Side-chain changes at the interface of a nanobody with a PadR family regulator

A tryptophan on a strand of the target, a PadR family transcriptional regulator from Actinomycetota, offers a broad aromatic surface to a binder. The site around it includes a strand lysine, a helix bearing a tyrosine, and a loop with consecutive prolines.

Target sequence: MNERTAQIRKGVVELAVLGLLVGGERYGSEIVDELGGQPALALTAGTVYPLLARLLKAEMISSTWRESPVGPPRKYYELTPRAATPTRRCIRPG

Starting nanobody (VHH) sequence: QVQLVESGGGLVQAGGSLRLSCAASGRTSSILYIGWFRQAQGKEREFVATIEFLIDSTYYTNSVKGRFTISRDDATNTVYLQMNSLKPEDTAIYYCAALVNLENGDLLGESSFNYWGQGTQVTVSS

Computed backbone of the complex, before any changes:
Amino acid sequence: MNERTAQIRKGVVELAVLGLLVGGERYGSEIVDELGGQPALALTAGTVYPLLARLLKAEMISSTWRESPVGPPRKYYELTPRAATPTRRCIRPG
Amino acid sequence: QVQLVESGGGLVQAGGSLRLSCAASGRTSSILYIGWFRQAQGKEREFVATIEFLIDSTYYTNSVKGRFTISRDDATNTVYLQMNSLKPEDTAIYYCAALVNLENGDLLGESSFNYWGQGTQVTVSS
């Protein structure tokens, strides 16, 4: 896979994760499960978690720890207000 | 490939303070989280506090919020747990633990952490 194709694929995977989070917060394995069934993306834990780390660092998403009645605290991810606004990377009609 | 050594435990009067240290060695660049757990006699080991190295975020179990502060010193590969306003129910063996797998970072349970120290006793007398 050449460098240009890898960058396009990375951008598509990023948009897919961000798009899923538009619908509400998710925990990491939930993101893997919901997107891993899409053959065109071929997402796995090995792809999703490094992406989540990059998005956290870039402040496109934030994370919150939630207490659980039956287990340890779990980390949930959600869009930041910054990520909820259109970016210059978006392709616009017209 | 990560070794952790706790220190700073001891006997202290209720209302007092202690600072625990967790010195990391080995492949320390792989560490994503350092957490503190504690185990009181006759109880299961429980999560106390963690610091996530990527964004320096911290999280505390409710019973210690406002009293305990976790911090780190990158220069010495050491994480600290400052424990103030100590209560007898804080009496426990305190363990530091390191998490090195990104996908394990979803949960703050014992199984999420890859490396463990030997523990240091904290005893708070009334």
């Amino acid at each position: 896979m050449n460098e240009r194709t890898a960058q396009i694929r990375k951008g598509v995977v990023e948009l897919a994760v961000l798009g899923l989070l538009v619908g509400g917060e998710r925990y990491g394995s939930e993101i893997v499960d919901e997107l891993g069934g899409q053959p065109a993306l071929a997402l796995t834990a090995g792809t999703v978690y490094p992406l989540l780390a990059r998005l956290l660092k870039a402040e496109m998403i934030s994370s919150t720890w939630r207490e659980s009645p039956v287990g340890p605290p779990r980390k949930y991810y959600e869009l930041t207000p910054r990520a909820a606004t259109p970016t210059r990377r978006c392709i616009r009609p017209g | 490939q990560v070794q952790l050594v706790e220190s700073g435990g001891g006997l202290v009067q209720a209302g007092g303070s202690l600072r625990l240290s967790c010195a990391a060695s080995g492949r320390t660049s792989s560490i994503l989280y350092i957490g503190w757990f504690r185990q009181a006699q006759g109880k299961e080991r429980e999560f106390v506090a963690t610091i996530e190295f990527l964004i320096d975020s911290t999280y505390y179990t409710n019973s210690v919020k406002g009293r305990f502060t976790i911090s780190r010193d990158d220069a010495t590969n050491t994480v600290y747990l400052q424990m103030n306003s100590l209560k007898p129910e804080d009496t426990a063996i305190y363990y530091c633990a390191a998490l090195v797998n990104l996908e394990n970072g979803d949960l703050l349970g014992e199984s999420s952490f890859n490396y463990w120290g030997q523990g240091t006793q904290v005893t708070v007398s009334s």

All structures and outcomes here are computational predictions, not laboratory measurements. Residues are numbered sequentially along each chain, without an antibody numbering scheme. Each mutant is made from and compared with the reference, the best design so far.

In the starting design, binder Tyr33, Tyr59 and Leu108 lie against target Trp65, and binder Glu52 forms a salt bridge with target Lys75. In CDR3, Asp106 and Leu108 make backbone hydrogen bonds to the backbone of target Lys75 and Pro73, respectively.

The CDR1 change Y33L outperforms the starting design in silico and becomes the reference. Leucine gives up the tyrosine's hydrogen bond to target Lys75 and only grazes Trp65, but binder Glu52 now rests against Trp65 and hydrogen-bonds to it. The smaller side chain may let its neighbours settle more favorably.

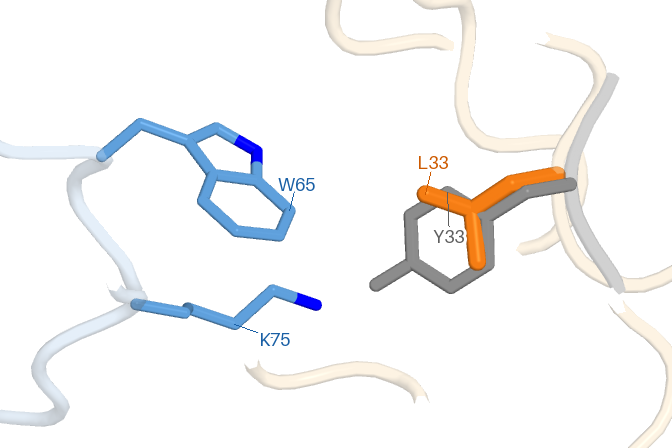
Y33L beside target Trp65 and Lys75, with the old side chain gray, the new one orange and target residues blue. Only one of the repeated predictions is pictured each time, with dashes for its possible hydrogen bonds; the description keeps to bonds found in a majority of the models.

The CDR3 mutant G105A, D106F and L107E outperforms the reference, and all three changes are carried forward. Asp106 had hydrogen-bonded to target Tyr49, Tyr77 and the Gly28 backbone. Phe106 instead fills a pocket lined by target Tyr27, Gly28, Ser29, Val32, Tyr49, Leu52 and Tyr77. Binder Ala105 reaches Tyr49, while Glu107 adds a hydrogen bond to target Tyr27 and a salt bridge with Arg74. Burial of the ring is a plausible contributor, although the changes are not separated here.

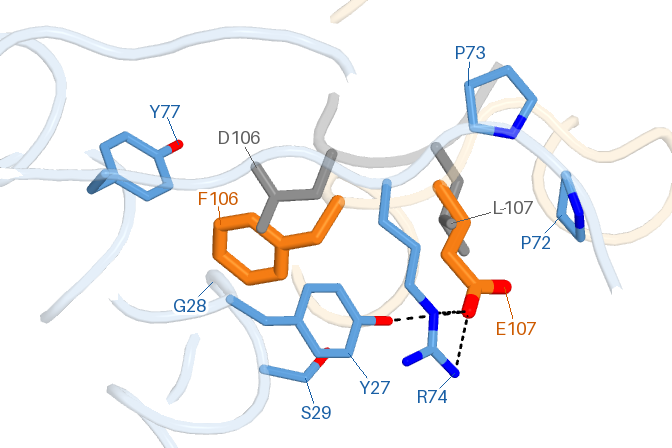
D106F and L107E with target Tyr27, Gly28, Ser29, Arg74 and Tyr77.

L54K, in CDR2, performs on a par with the reference and is not kept. Leucine touches target Tyr49 and Ala53, and its backbone hydrogen-bonds to Lys57, whereas lysine makes no lasting contact. The leucine's contacts therefore appear dispensable.

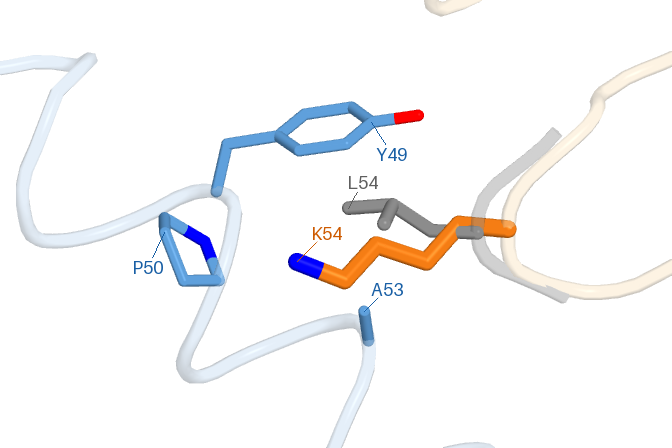
L54K near target Tyr49, Pro50 and Ala53.

With E52Y, the nanobody underperforms by a wide margin. Glutamate had bridged to target Lys75 and hydrogen-bonded to Tyr49, and the mutant cannot be placed reliably on the target. A bulky, neutral ring is probably a poor substitute for that negative charge.

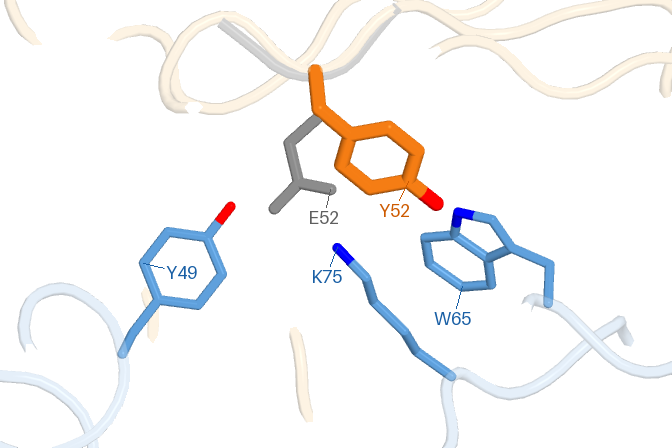
E52Y laid onto the reference pose, with target Tyr49, Trp65 and Lys75.

Together, Y59W, L102I and L108V strongly underperform in silico. Binder Trp59 keeps the tyrosine's partners and adds target Glu67, Ile102 shifts from target Ala45 toward Pro50, and Val108 loses its packing against Pro73 while keeping the backbone bond. Binder Phe106 also slips away from Tyr27 and Ser29. A less well seated CDR3 may outweigh the new contacts.

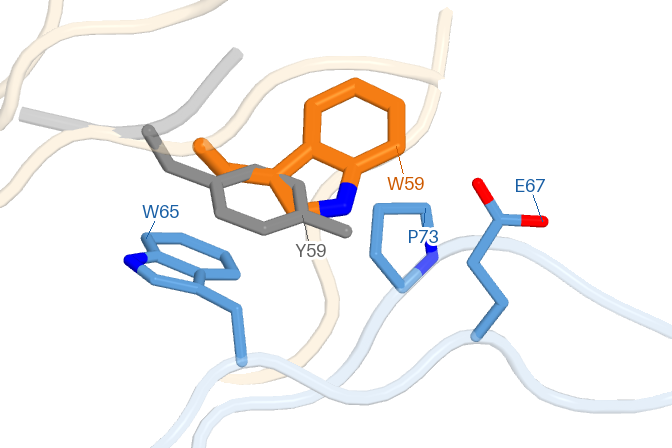
Y59W with target Trp65, Glu67 and Pro73.

The charge reversal E52K underperforms severely. No dependable complex is predicted, but replacing the salt bridge would put a positive charge beside target Lys75. Like E52Y, this suggests that the site favors an acid here.

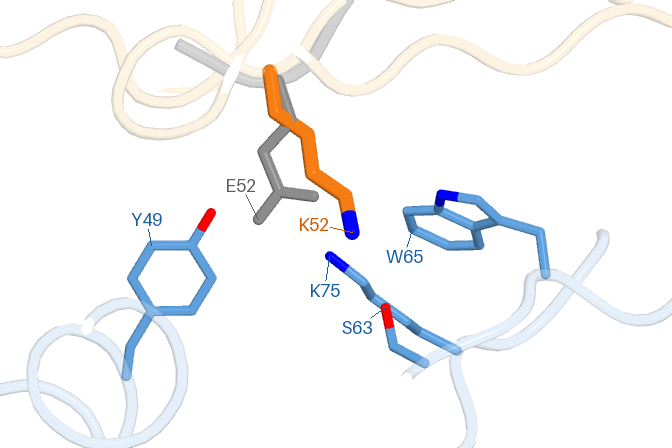
E52K superimposed on the reference pose, with target Tyr49, Ser63, Trp65 and Lys75.

F106Y underperforms the reference. Tyrosine keeps the backbone bond to target Lys75, but of the pocket residues it touches only Tyr49. The pocket apparently lacks either the room or a suitable polar partner for the added hydroxyl.

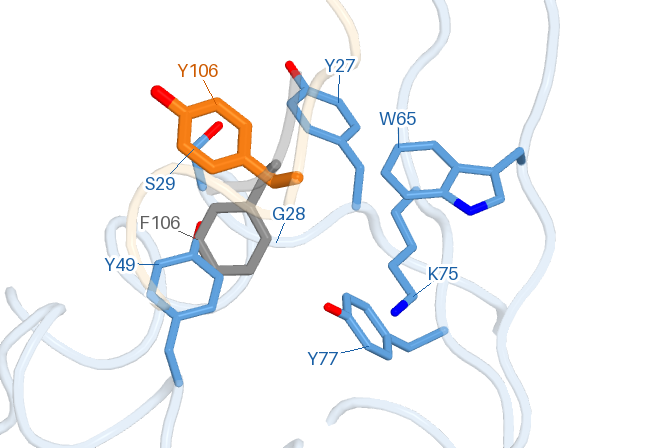
F106Y with target Tyr27, Gly28, Ser29, Tyr49 and Tyr77.

Enlarging a CDR3 leucine through L108F makes the design underperform heavily. Leu108 fits against target Trp65 and Pro73, while the mutant has no trustworthy predicted arrangement. One possibility is that the rigid ring crowds this spot and disrupts the backbone bond to Pro73.

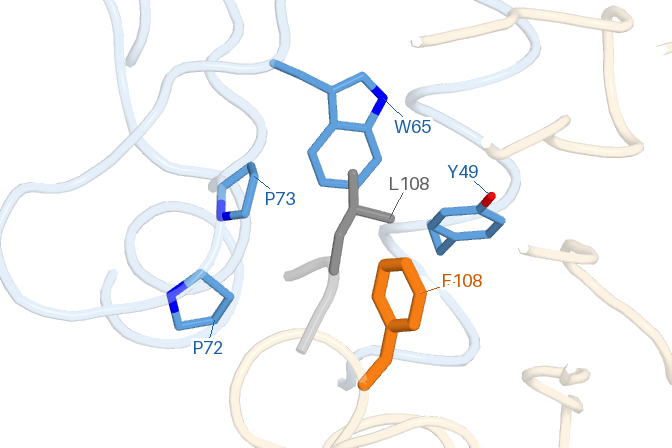
L108F laid onto the reference pose, with target Tyr49, Trp65, Pro72 and Pro73.

The mutant carrying A105L, F106I and E107D greatly underperforms in silico. Binder residue 105 moves from target Tyr49 to Trp65, and Ile106 leaves the pocket, retaining only its backbone bond. Asp107 stays against Pro72 and Arg74 but loses the salt bridge and the hydrogen bond to Tyr27. Any of these losses could contribute.

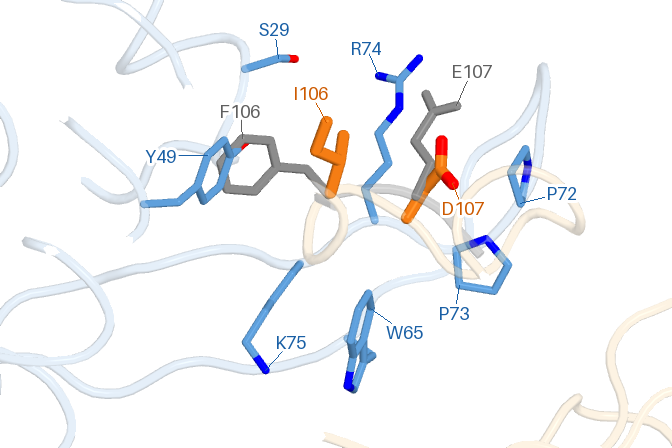
F106I and E107D with target Ser29, Tyr49, Pro72, Arg74 and Lys75.

L32D, F106D and E107F underperform as a set. In CDR1, Asp32 loses the leucine's contact with target Tyr49. Asp106 trades most of the pocket packing for hydrogen bonds to Tyr49 and the backbone of Gly28 and Ser29, and Phe107 lies on Pro72 and Arg74 without the glutamate's polar bonds. The aspartate's hydrogen bonds may compensate in part for the missing ring.

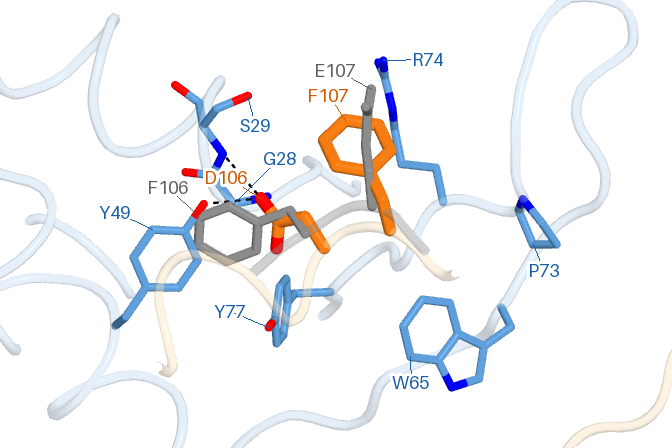
F106D and E107F with target Gly28, Ser29, Tyr49, Arg74 and Tyr77.

F106M alone underperforms by a large margin. Methionine still touches target Gly28, Ser29 and Tyr49, but not Tyr27, Val32, Leu52 or Tyr77. Hydrophobicity seems insufficient without the shape of a flat ring.

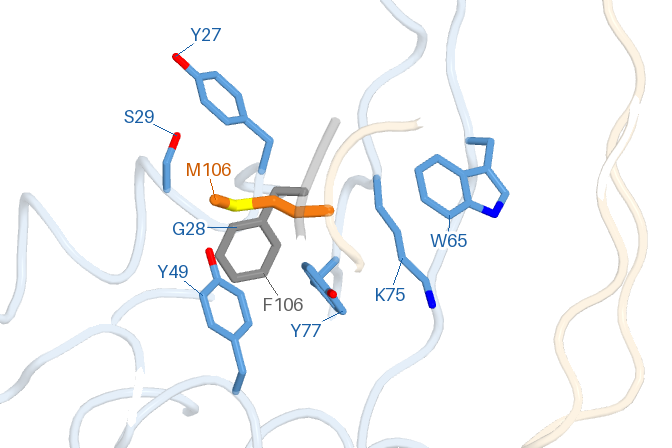
F106M with target Tyr27, Gly28, Ser29, Tyr49 and Tyr77.

Combining F106L, E107G and G109N gives a mutant that sharply underperforms. It removes the pocket-filling ring and the salt bridge to target Arg74, and replaces a glycine that only brushed Pro72. Its placement is too uncertain for contacts to show which change matters.

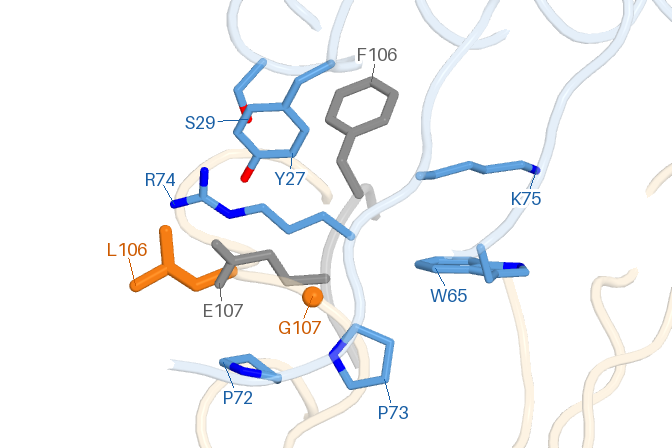
F106L and E107G overlaid on the reference pose, with target Tyr27, Ser29, Pro72 and Arg74.

L102A, in CDR3, outperforms the reference in silico by a wide margin and replaces it. Alanine keeps the leucine's contacts with target Ala45 and Tyr49 but releases Gly46, and binder Glu52 now packs against Tyr49. A methyl group may let the loop sit more comfortably on this helix, although such modest contact differences do not fully explain the gain.

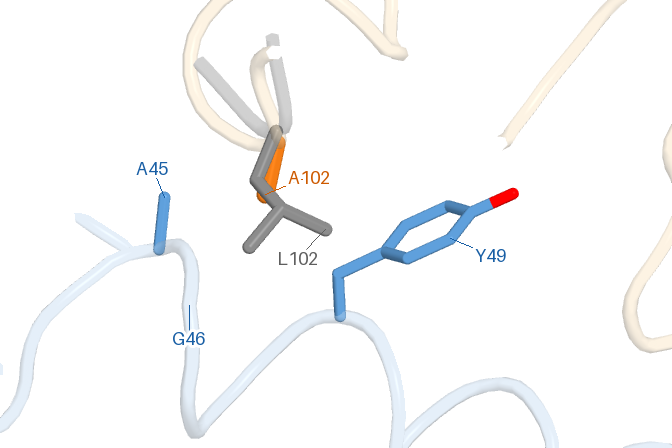
L102A with target Ala45, Gly46 and Tyr49.

Against this reference, L32F, Y59W and G109M together underperform. Binder Phe32 keeps target Tyr49, Trp59 adds a hydrogen bond to Glu67, and Met109 rests more fully on Pro72. However, binder Glu52 and Ala102 both stop packing against Tyr49, so the added bulk may disturb the fit there.

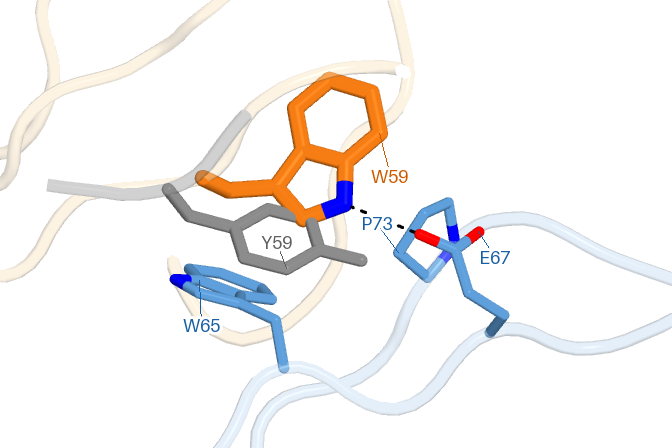
Y59W beside target Trp65, Glu67 and Pro73.

The combination of E52G, Y59T and G109S underperforms drastically, with no reliable docked structure. It removes both the acid paired with target Lys75 and the ring lying on Trp65 and Pro73. The earlier changes at binder position 52 make loss of the acid a likely contributor.

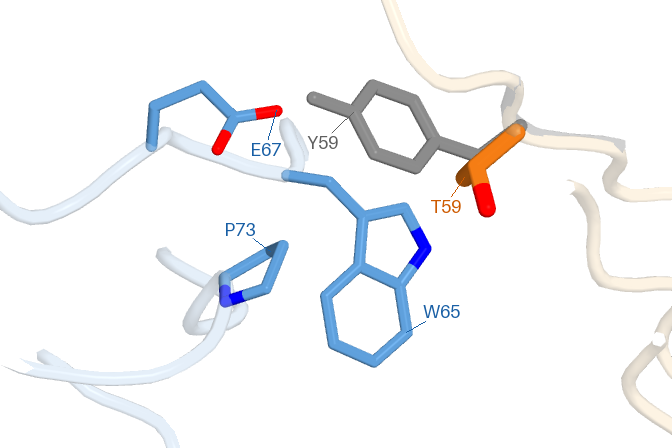
Y59T laid onto the reference pose, with target Trp65, Glu67 and Pro73.

L33M roughly matches the reference in silico, so leucine stays. Both side chains contact target Trp65, and the loss of packing between binder Glu52 and target Tyr49 has no evident cost in this mutant.

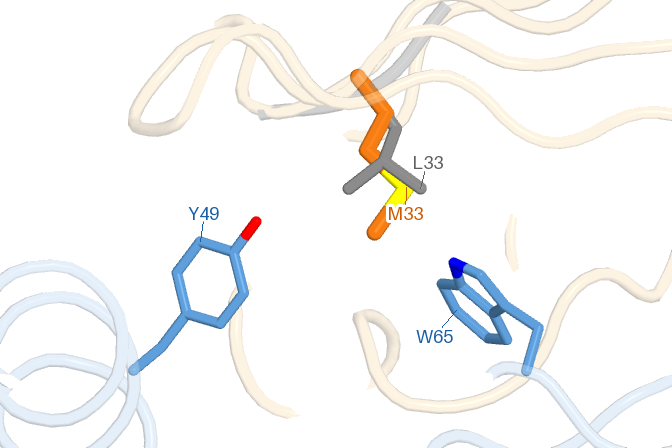
L33M with target Tyr49 and Trp65.

With I55D, A102S and F106R, the design underperforms severely and has no well-defined position on the target. Binder Ile55 had rested on target Ala53, Leu56 and Lys57, Ala102 on Ala45 and Tyr49, and Phe106 in its pocket. Each change puts a polar or charged group on a largely nonpolar surface, where burial is probably costly.

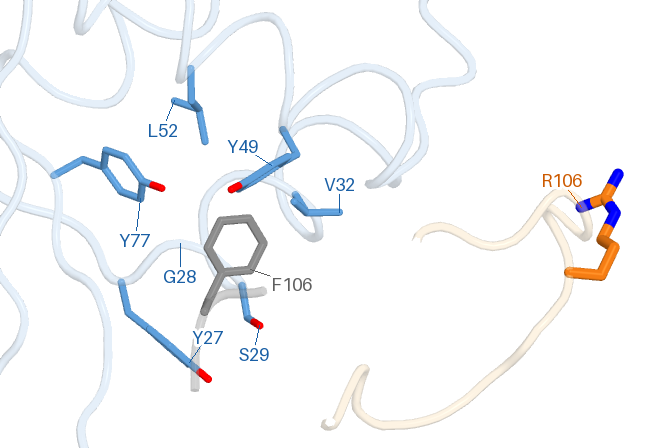
F106R superimposed on the reference pose, with target Tyr27, Val32, Tyr49, Leu52 and Tyr77.

E107D performs about level with the reference and is not adopted. In the current reference, Glu107 only touches target Pro72, whereas Asp107 forms a salt bridge with Arg74. That bridge seems to add little.

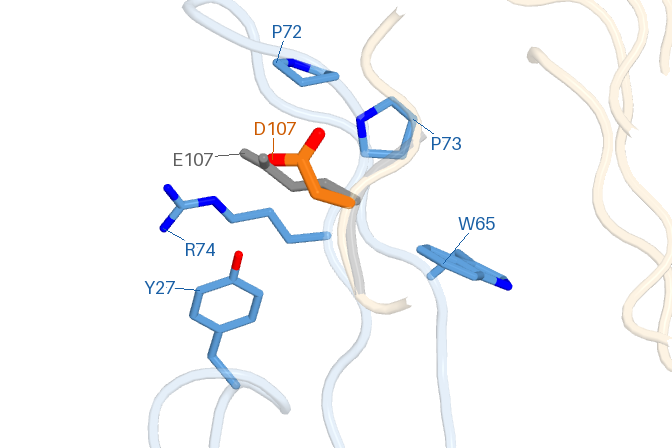
E107D with target Tyr27, Pro72, Pro73 and Arg74.

The best design overall carries Y33L, L102A, G105A, D106F and L107E. It far outperforms the starting nanobody in silico, and its interface is predicted with confidence.

Final sequence: QVQLVESGGGLVQAGGSLRLSCAASGRTSSILLIGWFRQAQGKEREFVATIEFLIDSTYYTNSVKGRFTISRDDATNTVYLQMNSLKPEDTAIYYCAALVNAENAFELGESSFNYWGQGTQVTVSS

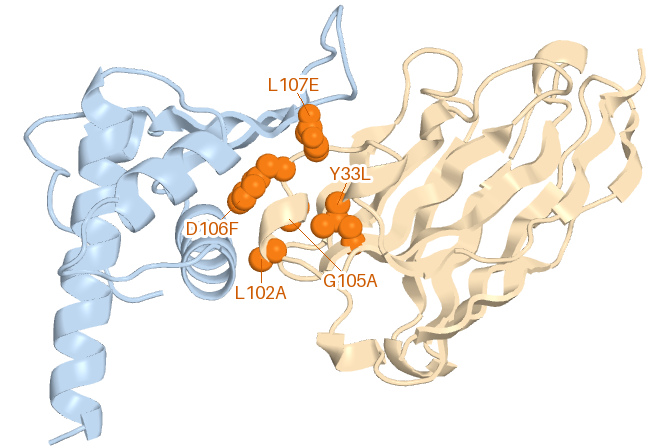
The final complex, with the target pale blue, the binder pale orange and side chains that differ from the start as orange spheres.

The predictions favor a binder whose CDR3 pairs with the backbone of target Pro73 and Lys75 and places phenylalanine at position 106, in the pocket between Tyr49 and Tyr77. They also favor glutamate at binder position 52 opposite target Lys75, a small alanine at 102 against the helix, and leucine at 108 against Trp65 and Pro73. Leucine or methionine suits binder position 33, and positions 54 and 107 tolerate the single changes tried.

The predictions disfavor tyrosine or methionine at binder position 106, tyrosine or lysine at 52, and phenylalanine at 108. Other replacements of Phe106, and those of Tyr59, underperform in combinations that leave their individual effects unresolved. On this target, modelled performance appears to depend more on a close fit at a few positions than on added bulk.